Substitutions in a minibinder against a GIY-YIG domain protein

The starting design was a 94-residue helical minibinder that lay with two helices against its target, a GIY-YIG domain-containing protein from Alphaproteobacteria. All structures and effects described here were computed, with the effects assessed at the modelled interface, and none was measured.

Target sequence: MRILFAQMYNLSEHEIKLVRGVVGIYFIFLATPGITYPFASSRLIYIGMSGSNQNSIAMRLRGHLTGQSGNLGVMNYANTHNLKFTYYSADVLRSYGPENIYDMERFFLSNFLSHHGSYPICNGQGGREIADVSNGISAEVDWDFFS

Starting design: MTEKEKKLFVLYLADNFKYISKKVEELTEKLANLPLEKRAERKEVVEDLKTAKAELEQIDSNIEPDSPEAIELQKSAREQIKLIDKVVEEDAKN

Computed backbone of the complex, before any changes:
Amino acid sequence: MRILFAQMYNLSEHEIKLVRGVVGIYFIFLATPGITYPFASSRLIYIGMSGSNQNSIAMRLRGHLTGQSGNLGVMNYANTHNLKFTYYSADVLRSYGPENIYDMERFFLSNFLSHHGSYPICNGQGGREIADVSNGISAEVDWDFFS
Amino acid sequence: MTEKEKKLFVLYLADNFKYISKKVEELTEKLANLPLEKRAERKEVVEDLKTAKAELEQIDSNIEPDSPEAIELQKSAREQIKLIDKVVEEDAKN
């Protein structure tokens, strides 16, 4: 089963409003050019998650722009490059089988790592190892969307 | 693509459409409530509506109208695009 992307939104105050109250997984990427990762190039710089509508995707994206998230990499790219975002809401992600948004976040991170040889450049480990998602999700992610 | 993959992709597009449609409704109401003399604020709302139109055009360009759900989504996206065009055109007359 393939996970496809279609929509690109500017990482800007007015387009972030789209995802007010939205819970799910979001993907921040460069408009151009891509980053050379060990196995393949990608414009994707960060995979993030919102598990609560009190800290929705819109709030998390705004926190990245203002620096309140503490992710200096995303903030520095936002200040020097044109960034875009796309997302999958939790409601849609449940149709792929997993009921836990944390399992989907770990899946996307592990899958990106497997295909690119590194996590997205702005995703830190946070001082802990992300366990390989061995079997719960059998999907092919269309990473070429970010190429 | 399998039929399951097509169905999930249409669900994904419909989910994005839902949030864009909500944004269009809010922007249209905001414009209707702004006094005509608030030119800068009205211009900002009009630009946001044009952005929402472009987002709907992305959805429309990705639809294969090969299921009832895909056909309905295509119709809905195109209706919203026409609504935005009408609202923007009427504002330009002021």
């Amino acid at each position: 089963m393939r996970i496809l992307f279609a929509q690109m939104y500017n990482l800007s105050e007015h387009e972030i409003k789209l995802v007010r109250g939205v819970v799910g997984i979001y993907f921040i990427f460069l408009a151009t050019p891509g980053i050379t990762y060990p196995f393949a190039s990608s414009r994707l710089i960060y995979i993030g998650m919102s598990g609560s509508n009190q800290n929705s995707i819109a709030m998390r994206l705004r926190g990245h722009l203002t620096g309140q998230s503490g992710n200096l990499g995303v903030m520095n790219y936002a200040n020097t490059h044109n960034l875009k975002f796309t997302y999958y809401s939790a409601d849609v992600l449940r149709s792929y089988g997993p009921e836990n948004i944390y399992d989907m976040e770990r899946f996307f991170l592990s899958n990106f790592l497997s295909h690119h040889g590194s996590y997205p450049i702005c995703n830190g480990q946070g001082g802990r190892e992300i366990a390989d998602v061995s079997n719960g999700i059998s999907a092919e992610v269309d990473w070429d969307f970010f190429s | 693509m399998t039929e399951k993959e097509k169905k999930l992709f249409v669900l994904y597009l419909a989910d994005n459409f839902k949030y864009i449609s909500k944004k269009v409704e809010e922007l249209t109401e905001k414009l209707a409530n702004l006094p005509l003399e608030k030119r800068a604020e009205r211009k900002e709302v009009v630009e946001d509506l044009k952005t929402a139109k472009a987002e709907l055009e992305q959805i429309d360009s990705n639809i294969e109208p090969d299921s009832p759900e895909a056909i309905e989504l295509q119709k809905s996206a195109r209706e919203q695009i026409k609504l935005i065009d009408k609202v923007v055109e009427e504002d330009a007359k002021n």

Binder helix 1 ran along the target's N-terminal loop, crossed the strand carrying Y87–S89 and reached target L18 and V22. Helix 2 met target A6–Y9, H14 and E15. Each mutant was built on the template, meaning the best design up to that point, and compared with it. Substitutions always refer to the binder.

1. The D15→E mutant seemed, in the prediction, to bind less strongly than the template. Both acids, in helix 1, hydrogen-bonded to target S89 and touched V92, but the longer glutamate also came near target D91. Charge repulsion may have contributed, as may the loss of contact between binder I20 and target L18. D15 was retained.

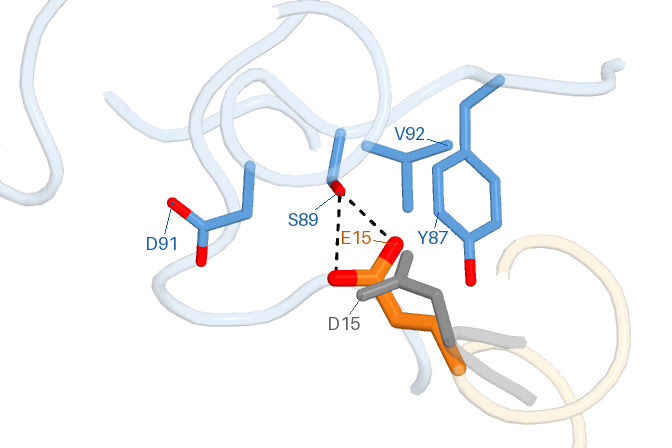
D15→E beside target S89, D91 and V92, with the old side chain in gray, the new one in orange and target residues in blue. In every panel, a dashed line is a polar contact in that particular model; the discussion ignores those that don't recur across predictions.

2. With L13→Y, the predicted result was a large loss of binding. The helix 1 leucine had only grazed target A6, and the mutant could not be placed on the target with confidence, so no contacts were available to explain the loss. L13 was retained.

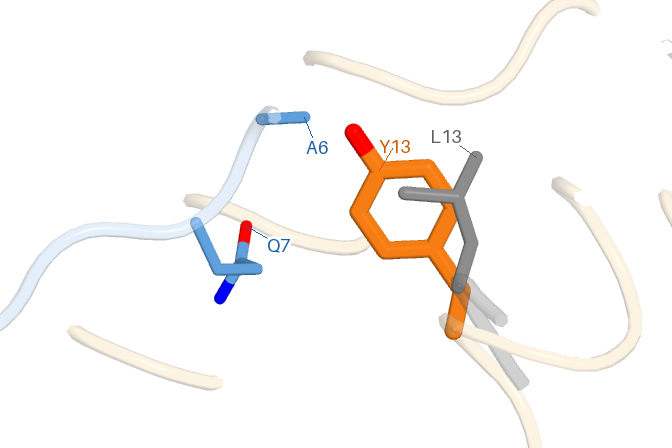
L13→Y near target A6 and Q7.

3. For K4→L, predicted binding held steady. The lysine, early in helix 1, had rested against target M1, which the leucine hardly reached. This peripheral contact appeared to matter little, and the template was unchanged.

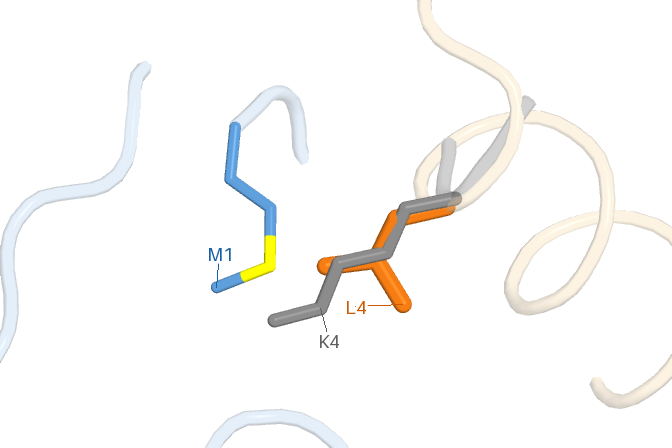
K4→L near target M1.

4. The E55→Y mutant was judged to have better predicted binding than the template. The helix 2 glutamate had touched target Y9 but sat close to the similarly charged target E15. Tyrosine kept the Y9 contact and a main-chain hydrogen bond to target Q7, lay against target E15 and L18, and hydrogen-bonded to E15 and the backbone of N10. The gain plausibly came from replacing a repulsive charge with a ring that could both cover surface and donate a hydrogen bond. This mutant became the template.

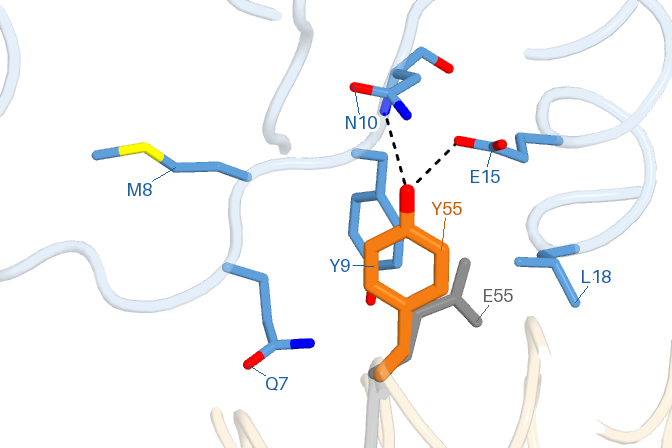
E55→Y among target Q7, Y9, N10, E15 and L18.

5. After Y12→Q, the predicted affinity was much lower. From helix 1, the tyrosine had contacted target F5, A6 and Y88 and hydrogen-bonded to the backbone of A6. Glutamine kept only the Y88 contact, suggesting that the ring and its hydrogen bond anchored the binder to the target's N-terminal loop. Y12 was retained.

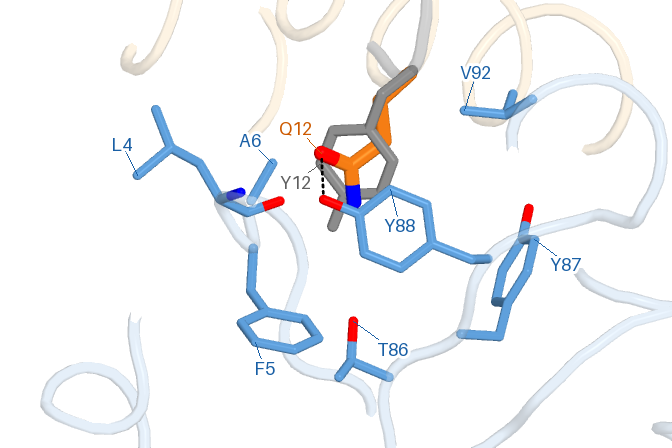
Y12→Q beside target F5, A6 and Y88.

6. The N16→M mutant appeared in the model to bind about as strongly as the template. The helix 1 asparagine had touched target Q7 and Y87 and hydrogen-bonded to Y9 and Y87. Methionine lay against the same residues without those bonds, so nonpolar contact may have compensated for them. The substitution was not adopted at this step.

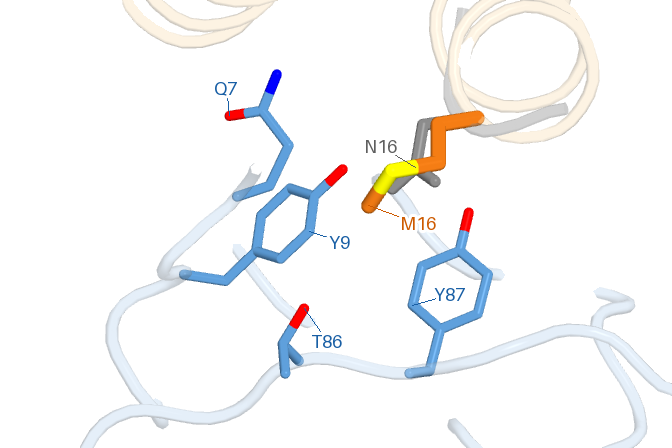
N16→M beside target Q7, Y9 and Y87.

7. Introducing D15→F + N62→F gave a large predicted loss of binding. Binder D15 had hydrogen-bonded to target S89, and N62 in helix 2 had touched target A6. Phenylalanine is bulkier than either and has no polar group, but no reliable complex was obtained, and the loss could not be assigned to either substitution. Both were discarded.

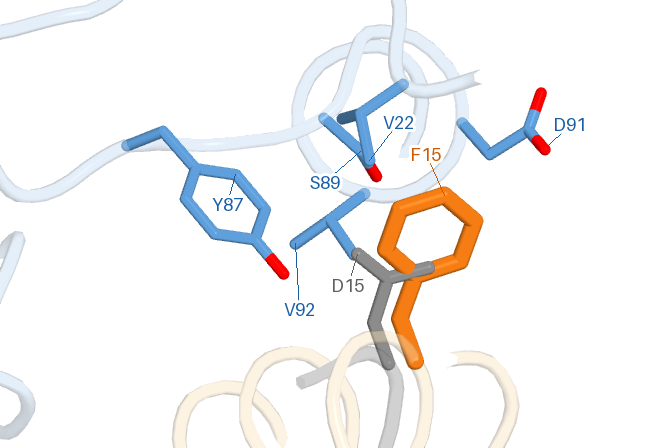
D15→F near target S89, D91 and V92, with the mutant laid onto the earlier design's pose.

8. For N16→M + K23→F, predicted binding improved. Binder M16 lay against target Q7 and Y87. K23, further along helix 1, had touched target L18 while holding its positive charge near R20, whereas phenylalanine removed that charge and rested on target K17 and L18. Binder E26 also gained a salt bridge to target R20. Since N16→M alone had been neutral on the same template, K23→F was the likelier source of the gain, perhaps through nonpolar contact and relief of repulsion. Both substitutions entered the template.

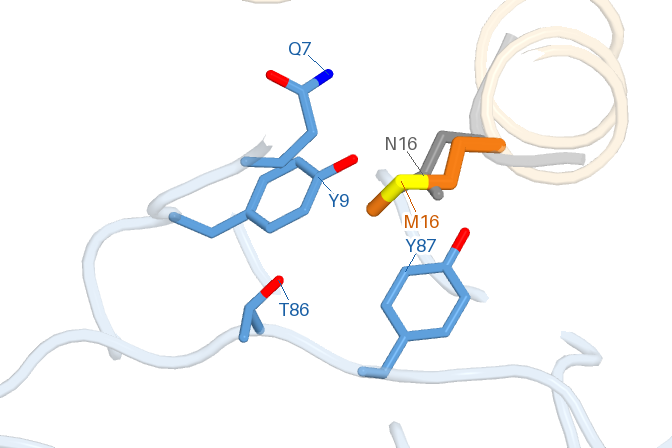
N16→M, one substitution of the pair, beside target Q7, Y9 and Y87.

9. The predicted binding of the Y12→W mutant was judged worse than the template's. Tryptophan kept the contacts with target F5, A6 and Y88 and added Q7 and V92, but it hydrogen-bonded to the backbone of Y87 instead of A6. Broader contact therefore did not suffice, and the site may have depended on tyrosine's particular shape and its bond to A6. Y12 was retained.

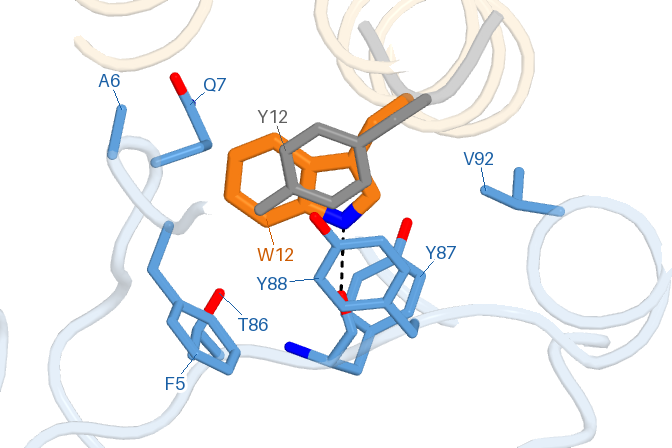
Y12→W among target F5, A6, Q7, Y87, Y88 and V92.

10. After Y19→Q + F23→Y, the predicted affinity was about the same. In helix 1, Q19 kept the tyrosine's contact with target V22 but lost G21. Binder Y23 stayed against target K17 and L18 and added a hydrogen bond to the backbone of H14, while binder D48 lost its salt bridge to K17. Gains and losses may have cancelled, and neither substitution was kept.

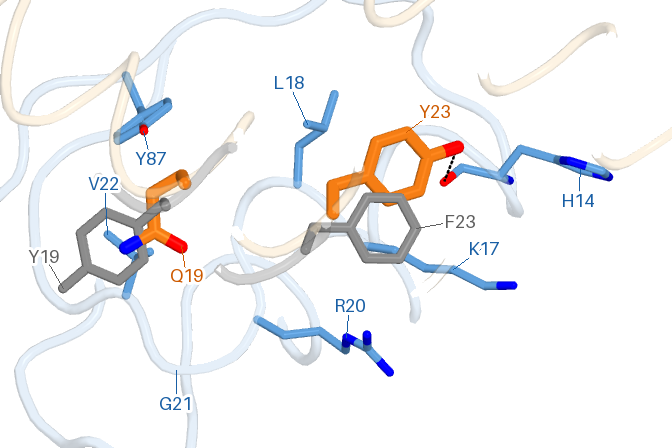
Y19→Q + F23→Y near target H14, K17, L18, G21 and V22.

11. The F9→S mutant seemed, as modelled, to bind about as well as the template. The helix 1 phenylalanine had covered target L4 and A6, whereas serine only brushed target Y96. Neighbouring binder L8 picked up contacts with target L4, F5 and A6, which may explain why the ring was dispensable. The template kept F9.

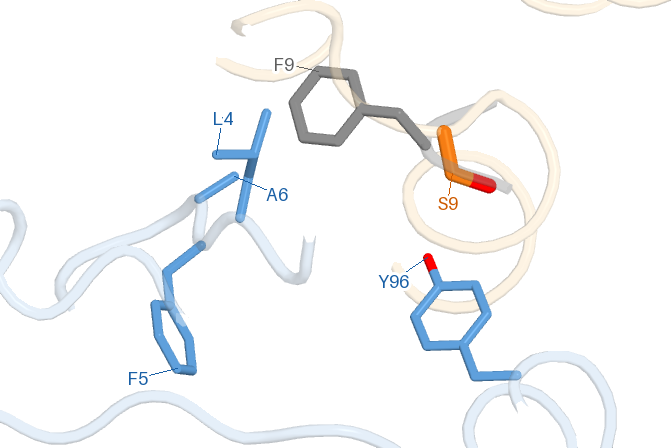
F9→S near target L4, A6 and Y96.

12. With L8→H + E26→R, no appreciable change in binding was predicted. Both positions lay in helix 1. Histidine preserved the leucine's contacts with target M1, S95 and Y96. Arginine gave up the salt bridge to target R20 and placed a like charge against it, but hydrogen-bonded to the backbone of target K17. The salt bridge thus appeared inessential, at least in this pairing. Neither substitution was kept.

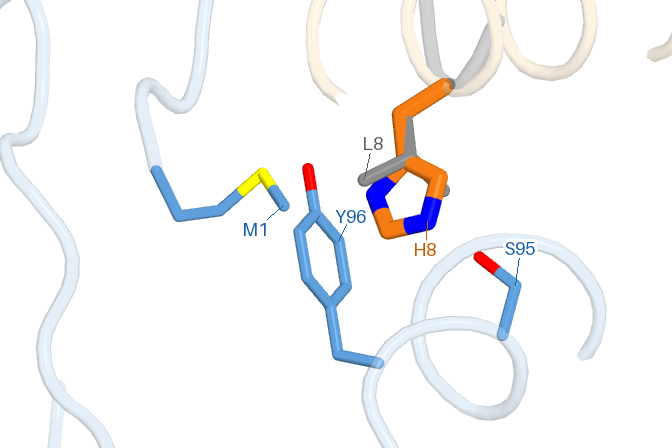
L8→H beside target M1, S95 and Y96.

13. For M16→D, predicted binding stayed level. Aspartate replaced the methionine's nonpolar contacts with hydrogen bonds to target Q7, Y9 and Y87. Together with the earlier asparagine comparison, this suggested that these target side chains could accept either a polar or a greasy partner. M16 remained.

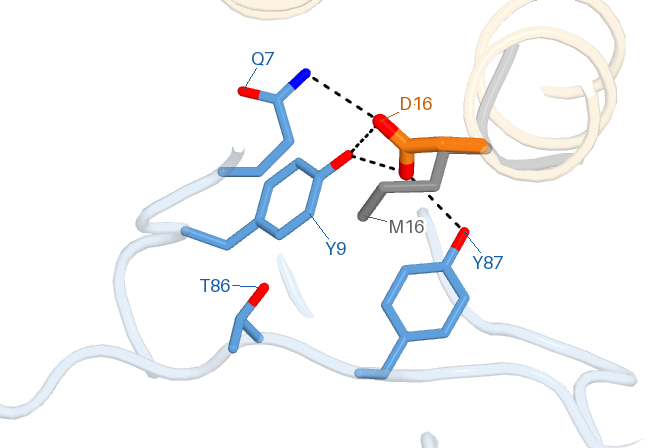
M16→D beside target Q7, Y9 and Y87.

14. The Y12→K + L13→Y mutant was judged worse than the template in predicted binding. Binder K12 touched target A6 and Y88 but lost F5 and, like tryptophan, hydrogen-bonded to the backbone of Y87 rather than A6. Binder Y13 rested against target A6, so tyrosine could be accommodated here despite its earlier result alone. The loss resembled the other position 12 outcomes in direction, but the pair could not be separated. Both were discarded.

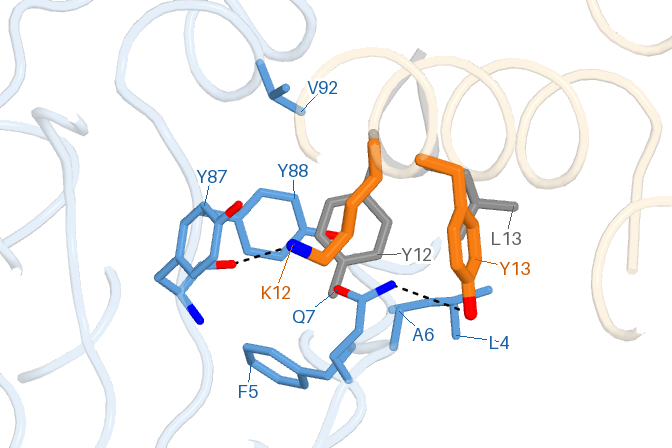
Y12→K + L13→Y near target F5, A6, Y87 and Y88.

15. After F23→W + Q58→Y, the computed affinity was essentially unchanged. Tryptophan kept the contact with target L18 but exchanged K17 for E15. In helix 2, Y58 added target A6 to the glutamine's contact with Q7, while binder D48 lost its salt bridge to target K17. The larger rings brought no evident net benefit and were not adopted.

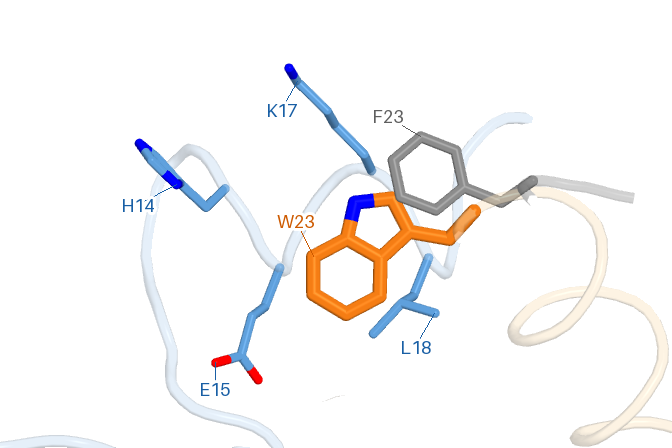
F23→W beside target E15, K17 and L18.

The best design overall was mutant 8, carrying E55→Y + N16→M + K23→F. Its interface was modelled with confidence, and it was predicted to bind far better than the starting design.

Final design: MTEKEKKLFVLYLADMFKYISKFVEELTEKLANLPLEKRAERKEVVEDLKTAKAYLEQIDSNIEPDSPEAIELQKSAREQIKLIDKVVEEDAKN

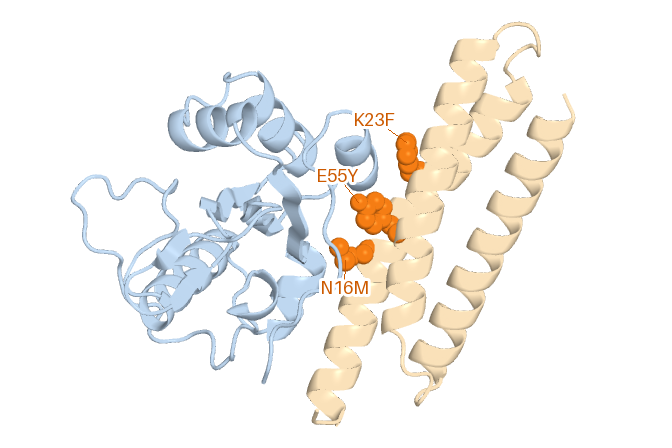
The final complex, with the target in pale blue, the binder in pale orange and side chains that differ from the start as orange spheres.

Against this target, the predictions favored an interface carried by aromatic side chains at binder positions 12, 55 and 23. Position 12 favored tyrosine specifically, set against target F5, A6 and Y88 and bonded to the A6 backbone. Position 55 favored tyrosine over an acid, spanning target Y9 and L18 and hydrogen-bonding to E15. Position 23 appeared to want an uncharged ring on target L18, with tyrosine and tryptophan tolerated in double mutants. Position 15 favored the short aspartate bonded to target S89, while position 16 accepted asparagine, methionine or aspartate, and positions 4 and 9 tolerated the changes tried. The predictions argued against replacing Y12, lengthening D15, introducing tyrosine at 13 or pairing phenylalanines at 15 and 62, and against an acid at 55 facing target E15 or, probably, a lysine at 23 near target R20.